# Side-chain substitutions in a minibinder for integration host factor subunit alpha

The target is integration host factor subunit alpha from Alphaproteobacteria.

Target sequence: MTKSETMPASGEFGLSAAEHSADAPTEAASRTVTRVDLSEAVYRCVGLSRRESAILVQAVLDELASALTGGDTVKLSSFGRFIVRDKPERVGRNPKTGIAVPITQRRVMSFKPSSVLKARINGQAAADEDA

Starting minibinder: GEIKEFKKFLKKFFKKYGLTKKQKNLLRAYLRLMEIAEKNPEEAKIFLRVAEILGKIIVKRFPKGSKPAREIKRAMRKLENYIRRLIRRQ

Predicted structure:
């Protein structure tokens, strides 16, 4: 039987090999959108320099952070809401010792997408957005 | 209203000064941000802040202290103050 000195050029219509990865789901193509990607989009759409675009994107993020650290809700129509909550002090237990320890009060943040955004994520038309 | 007056100002401004396509596009983007802010006053704070920053960038594209720089700066200030008043009514 053969040895592989003849490699299957893709061979062999590598019958199998071809179908495997060629069909790799598009989900494998998902990527992380970064601040740089947002800046590039501004650059392409608005006509700012790349540096100016980055400054503007950073300013948006800074304004969001400022509002949230101040405890405010940030609402963006057709996108969603960022909500900050205070978690009260409570008692937990050290998992190693079983001894009660205090868990200090803290703030947590969550994001709630709008119905429009949820529909878009699922590939549906955003028919009637109530603003 | 104030948005319509700014649009009229921009029309005359574009004719009066030979602006590049990039300058015109930046001013159109500024206007769009202010329109969004006016339409959505309860969430307009971010759009106004972005528009203010964009406005400063736009002004820098004109010679410092020039007549067009002063005119556009003045028009922007009026519109921004109007939007701030709308936000405060929330």

All structures and binding outcomes here are a computer model's predictions, not measurements.

## 1. I72→L

I72→L, in the binder's fourth helix, leaves predicted binding about the same. I72 has no consistent contact with the target, so there is probably little for its isomer to disturb, although the variant's placement is uncertain. The starting sequence remains the working design.

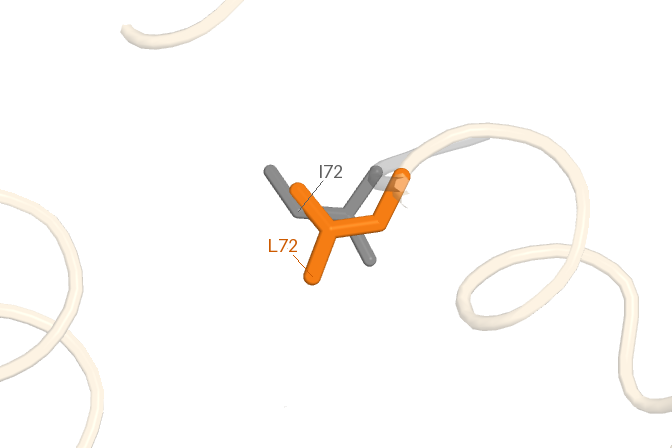
I72→L, with the old side chain gray and the new one orange; target residues, blue in these close-ups, are too distant to appear here. These views use one predicted model apiece and draw its polar contacts as dashes; the text counts only contacts that most of the models share.

## 2. K56→E

The predicted effect of K56→E, a charge reversal in the binder's third helix, is neutral. The lysine has no regular partner on the target, which may be why its charge matters little. The glutamate's contacts cannot be assigned reliably, and K56 stays.

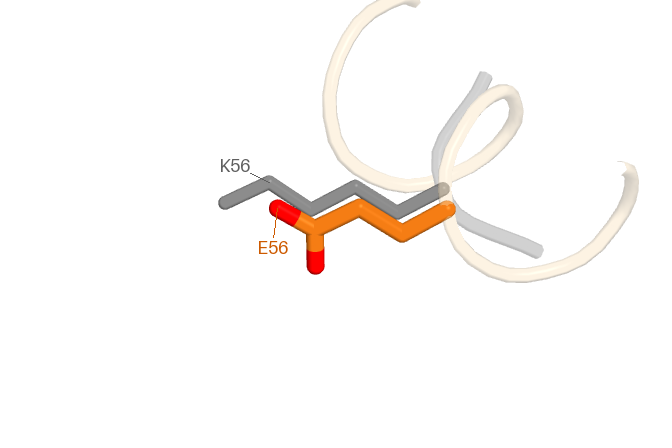
K56→E, with no target residue near enough to draw.

## 3. E43→R

E43→R, also in helix 3, is predicted to weaken binding. The glutamate lies against target K75, L76 and S77, where a strand runs into a loop, and hydrogen-bonds to both the backbone and the side chain of S77. The variant has no dependable bound arrangement, but arginine is a poor replacement for a hydrogen-bond acceptor and would presumably bring positive charge near target K75. E43 is kept.

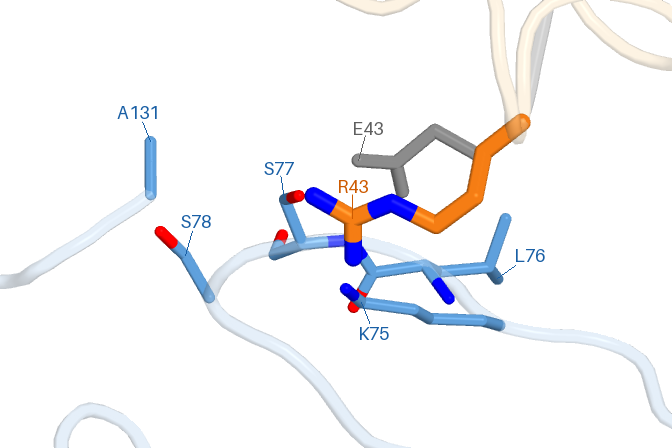
E43→R laid onto the earlier design's pose, with target K75, L76, S77, S78 and A131.

## 4. I46→A

I46→A is inferior by the score and is dropped. From helix 3, the isoleucine rests on E63 and L64 of a target helix. Alanine's lone methyl group probably cannot fill that space, though the variant's geometry is too uncertain to confirm this.

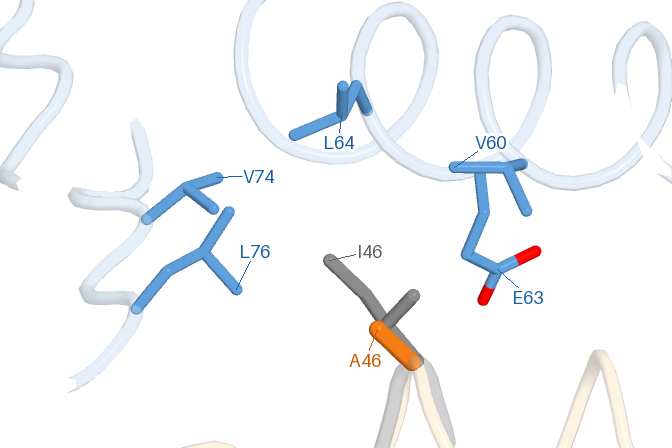
I46→A superimposed on the earlier design's pose, with target V60, E63, L64, V74 and L76.

## 5. I57→M

I57→M, farther along helix 3, is predicted to strengthen binding. Where isoleucine touches only target E52, methionine also reaches L48, I55 and L56. Its longer, unbranched and flexible side chain seems able to settle into a hydrophobic patch formed by a target loop and the adjoining helix. M57 enters the working design.

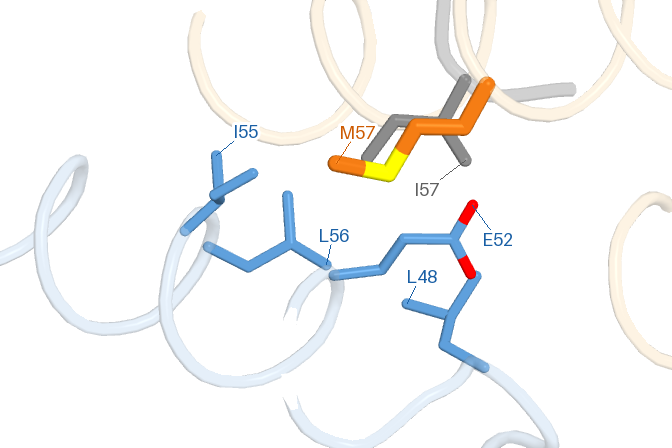
I57→M among target L48, E52, I55 and L56.

## 6. K45→L

For K45→L, in helix 3, the predicted effect is negative. The lysine makes no persistent contact with the target and the variant cannot be placed with confidence, so the contacts do not explain the loss. The binder retains K45.

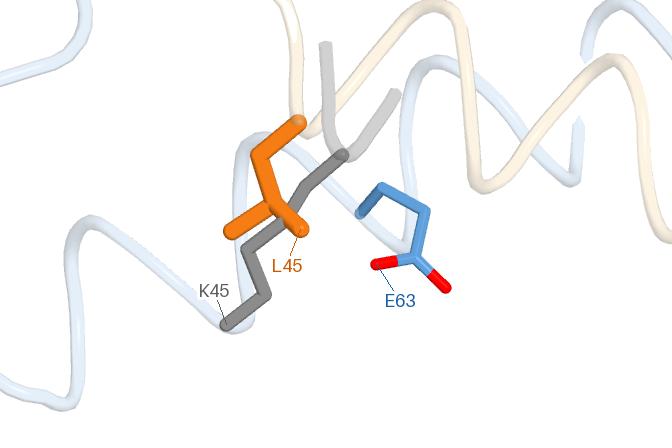
K45→L, shown with target E63.

## 7. E43→L

E43→L is predicted to weaken binding greatly. Leucine is close to glutamate in size, but its side chain cannot make the hydrogen bonds to target S77. Their loss is the likely cost, although no reliable complex emerges for this variant. The working design is unchanged.

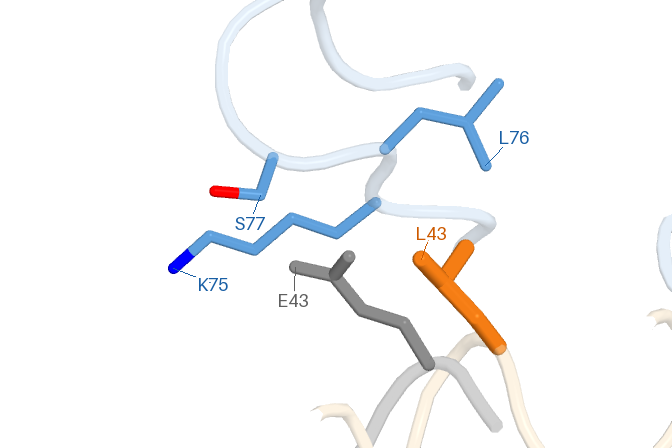
E43→L beside target K75, L76 and S77.

## 8. L26→V

L26→V, in the binder's second helix, is about level with the working design by the score. Leucine contacts target V46 and L48, while the shorter valine contacts G47 and L48. Both keep a nonpolar group against target L48, which may be enough here. The substitution is not carried forward.

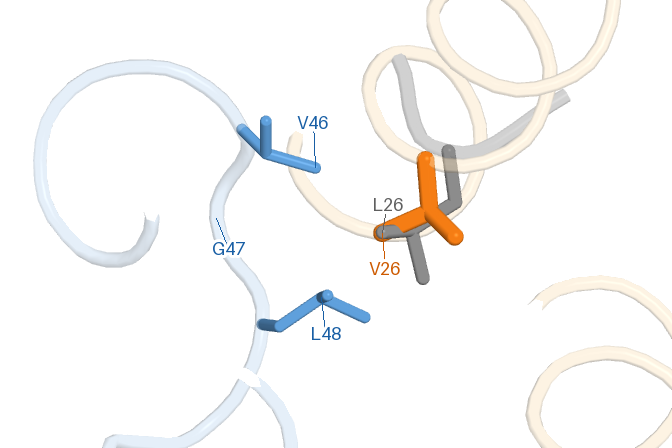
L26→V with target V46, G47 and L48.

## 9. V50→F

The predicted effect of V50→F is strongly negative. In the working design, this valine in helix 3 sits against target L56. An aromatic ring may be too bulky for the gap between the binder and target helices, though the model gives no trustworthy view of how the variant sits. Phenylalanine is set aside.

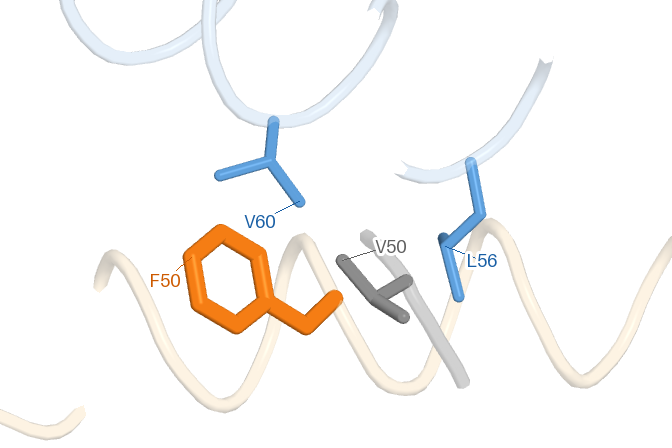
V50→F next to target L56 and V60.

## 10. N40→D

N40→D, in the binder loop preceding helix 3, is superior by the score. Asparagine only grazes target S77, whereas aspartate forms a salt bridge with target K75. The two side chains have nearly the same shape, so the gain most plausibly comes from placing a negative charge beside that lysine. D40 joins M57 in the working design.

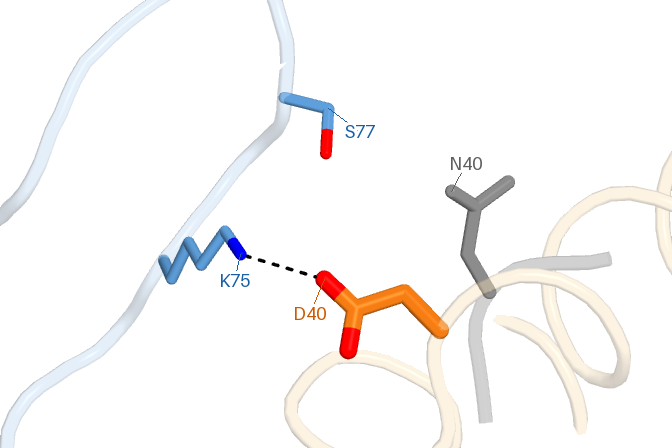
N40→D with target K75 and S77.

## 11. E43→I

E43→I is far inferior by the score and is discarded. With D40 present, the binder's glutamate still touches target S77 and hydrogen-bonds to its backbone and hydroxyl. Where isoleucine would lie is unclear, but like leucine it offers those polar groups no partner.

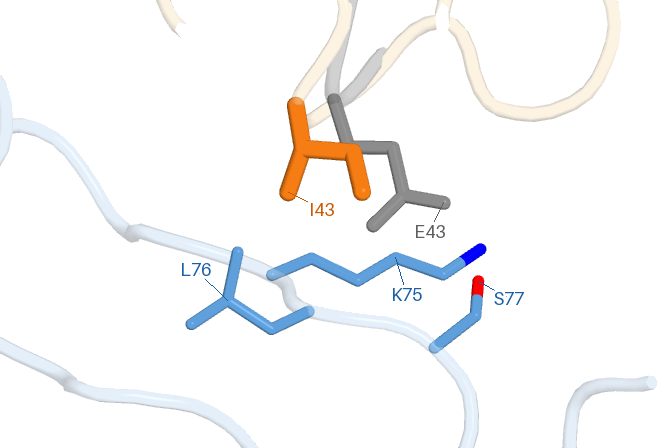
E43→I overlaid on the earlier design's pose, with target K75, L76 and S77.

## 12. E43→M

With E43→M, predicted binding weakens sharply. Methionine lies along target strand residues V74, K75 and L76 but gives up the hydrogen bonds to S77. The salt bridge from binder D40 to target K75 also disappears, as do the hydrogen bonds from binder N25 to the backbone of target C45 and V46. Nonpolar contact with the strand apparently cannot repay these losses, and their spread suggests that E43 helps hold the whole binder in register. Glutamate stays.

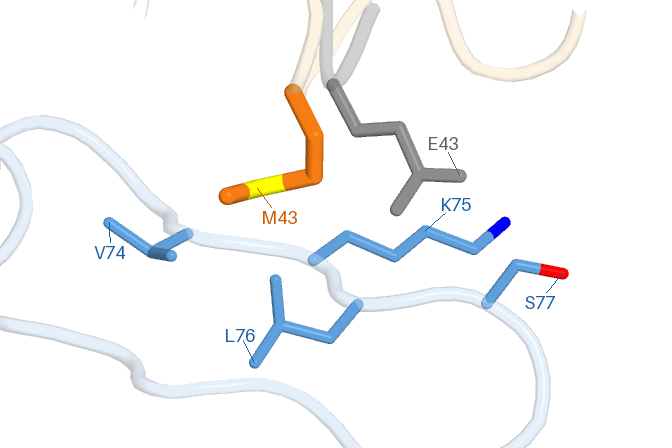
E43→M alongside target V74, K75, L76 and S77.

## 13. R61→E

R61→E, in helix 3, has a large negative predicted effect. Arginine forms a salt bridge with target E52, and glutamate puts a like charge beside that residue instead. Binder K22 picks up a salt bridge to E52, but binder N25 loses its hydrogen bonds to the backbone of target C45 and V46, and binder L26 comes away from V46. Repulsion probably shifts the interface at a cost the new pairing cannot cover. The working design keeps R61.

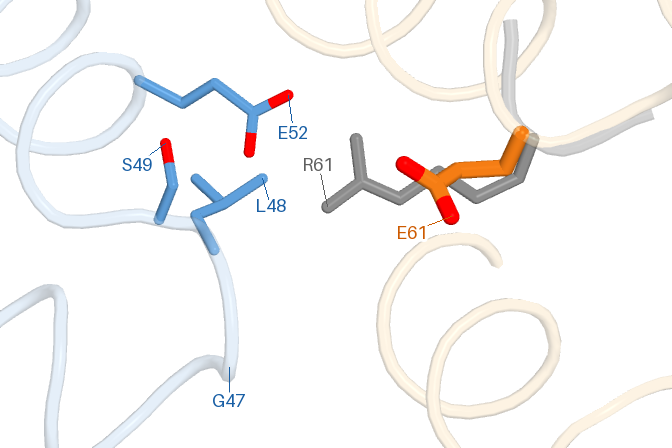
R61→E with target G47, L48, S49 and E52.

## 14. E43→V

E43→V is predicted to weaken binding substantially and is not adopted. Valine is short, branched and unable to reproduce glutamate's hydrogen bonds to target S77. Its own contacts are unresolved, but poor results across nonpolar side chains of such different shapes point to the missing carboxylate as the common cause.

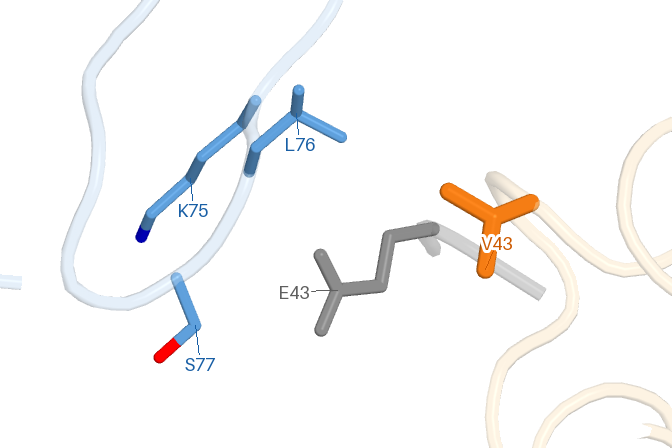
E43→V near target K75, L76 and S77.

## 15. V50→P

The predicted effect of V50→P is positive. Valine at this stage contacts target V60, while proline nestles against A59, V60 and E63. Elsewhere, binder I46 gains contact with target V74, and binder E42 loses its salt bridge to target K75.

Proline is usually costly within a helix because it lacks the backbone amide hydrogen. Here its compact ring, perhaps with a small bend in helix 3, may let the surfaces fit more closely, a reading that also fits the poor result with bulky phenylalanine. P50 is carried forward.

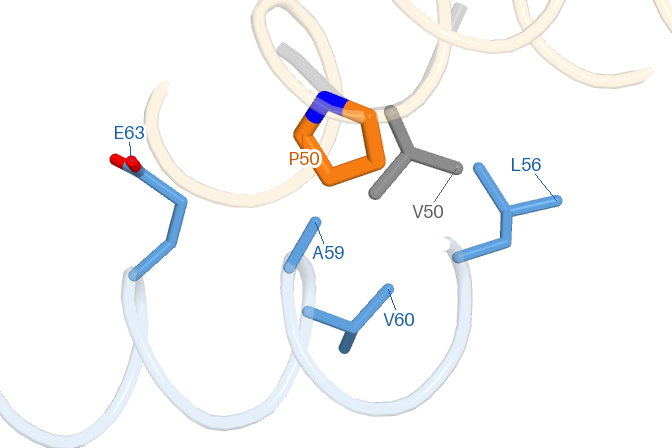
V50→P with target L56, A59, V60 and E63.

## 16. R61→Y

R61→Y makes no appreciable difference to predicted binding. Tyrosine replaces the salt bridge to target E52 with a hydrogen bond and leans against that same residue. Taken with the glutamate variant, this suggests that a neutral hydrogen-bond donor can serve about as well as a positive charge, while a negative charge cannot. R61 remains.

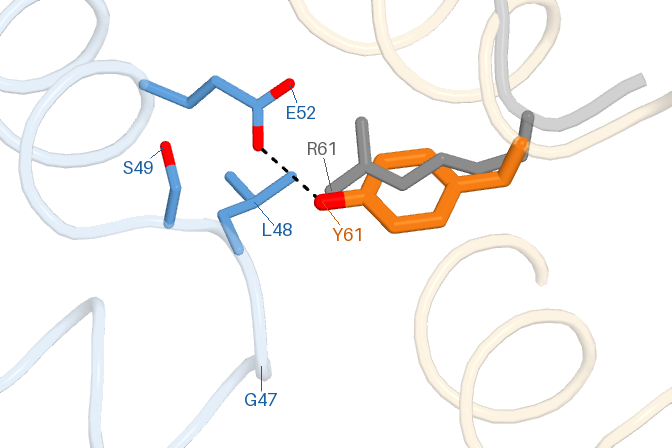
R61→Y beside target G47, L48, S49 and E52.

## The resulting design and what the target favors

The best design carries N40→D/V50→P/I57→M. It is far superior to the starting design by the score, and its interface is predicted with confidence.

Final sequence: GEIKEFKKFLKKFFKKYGLTKKQKNLLRAYLRLMEIAEKDPEEAKIFLRPAEILGKMIVKRFPKGSKPAREIKRAMRKLENYIRRLIRRQ

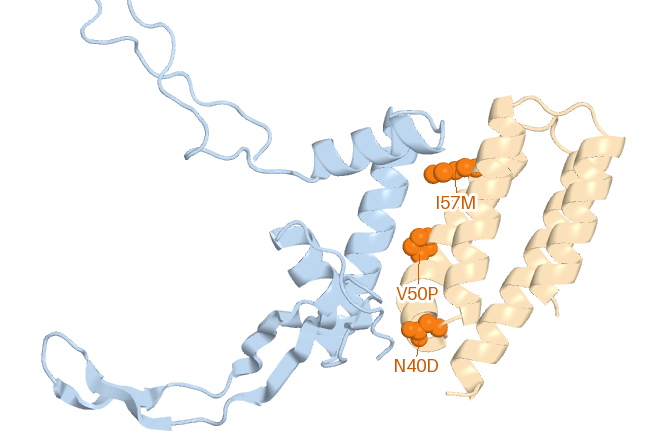
The whole final complex, with the target pale blue, the binder pale orange and the side chains of N40→D/V50→P/I57→M as orange spheres.

The predictions favor a binder helix with a nonpolar middle and polar anchors at both ends. In the middle, binder I46, F47, P50, I53, L54 and M57 cover a largely hydrophobic target surface running from L48 through L56 and V60 to V74 and L76. Among the residues compared, position 46 prefers isoleucine's bulk, position 50 a compact proline, and position 57 methionine's flexible reach. Helix 2 adds hydrogen bonds from binder N25 to the target backbone, with either leucine or valine at position 26 against target L48.

At one end, the model favors acidic binder residues: D40 for target K75 and, above all, E43 for target S77. At the other, it favors arginine or a donor such as tyrosine at position 61, facing target E52. The predictions argue against arginine or a nonpolar residue at binder position 43, alanine at 46, a large aromatic at 50, an acid at 61 and, for reasons the contacts leave open, leucine at 45.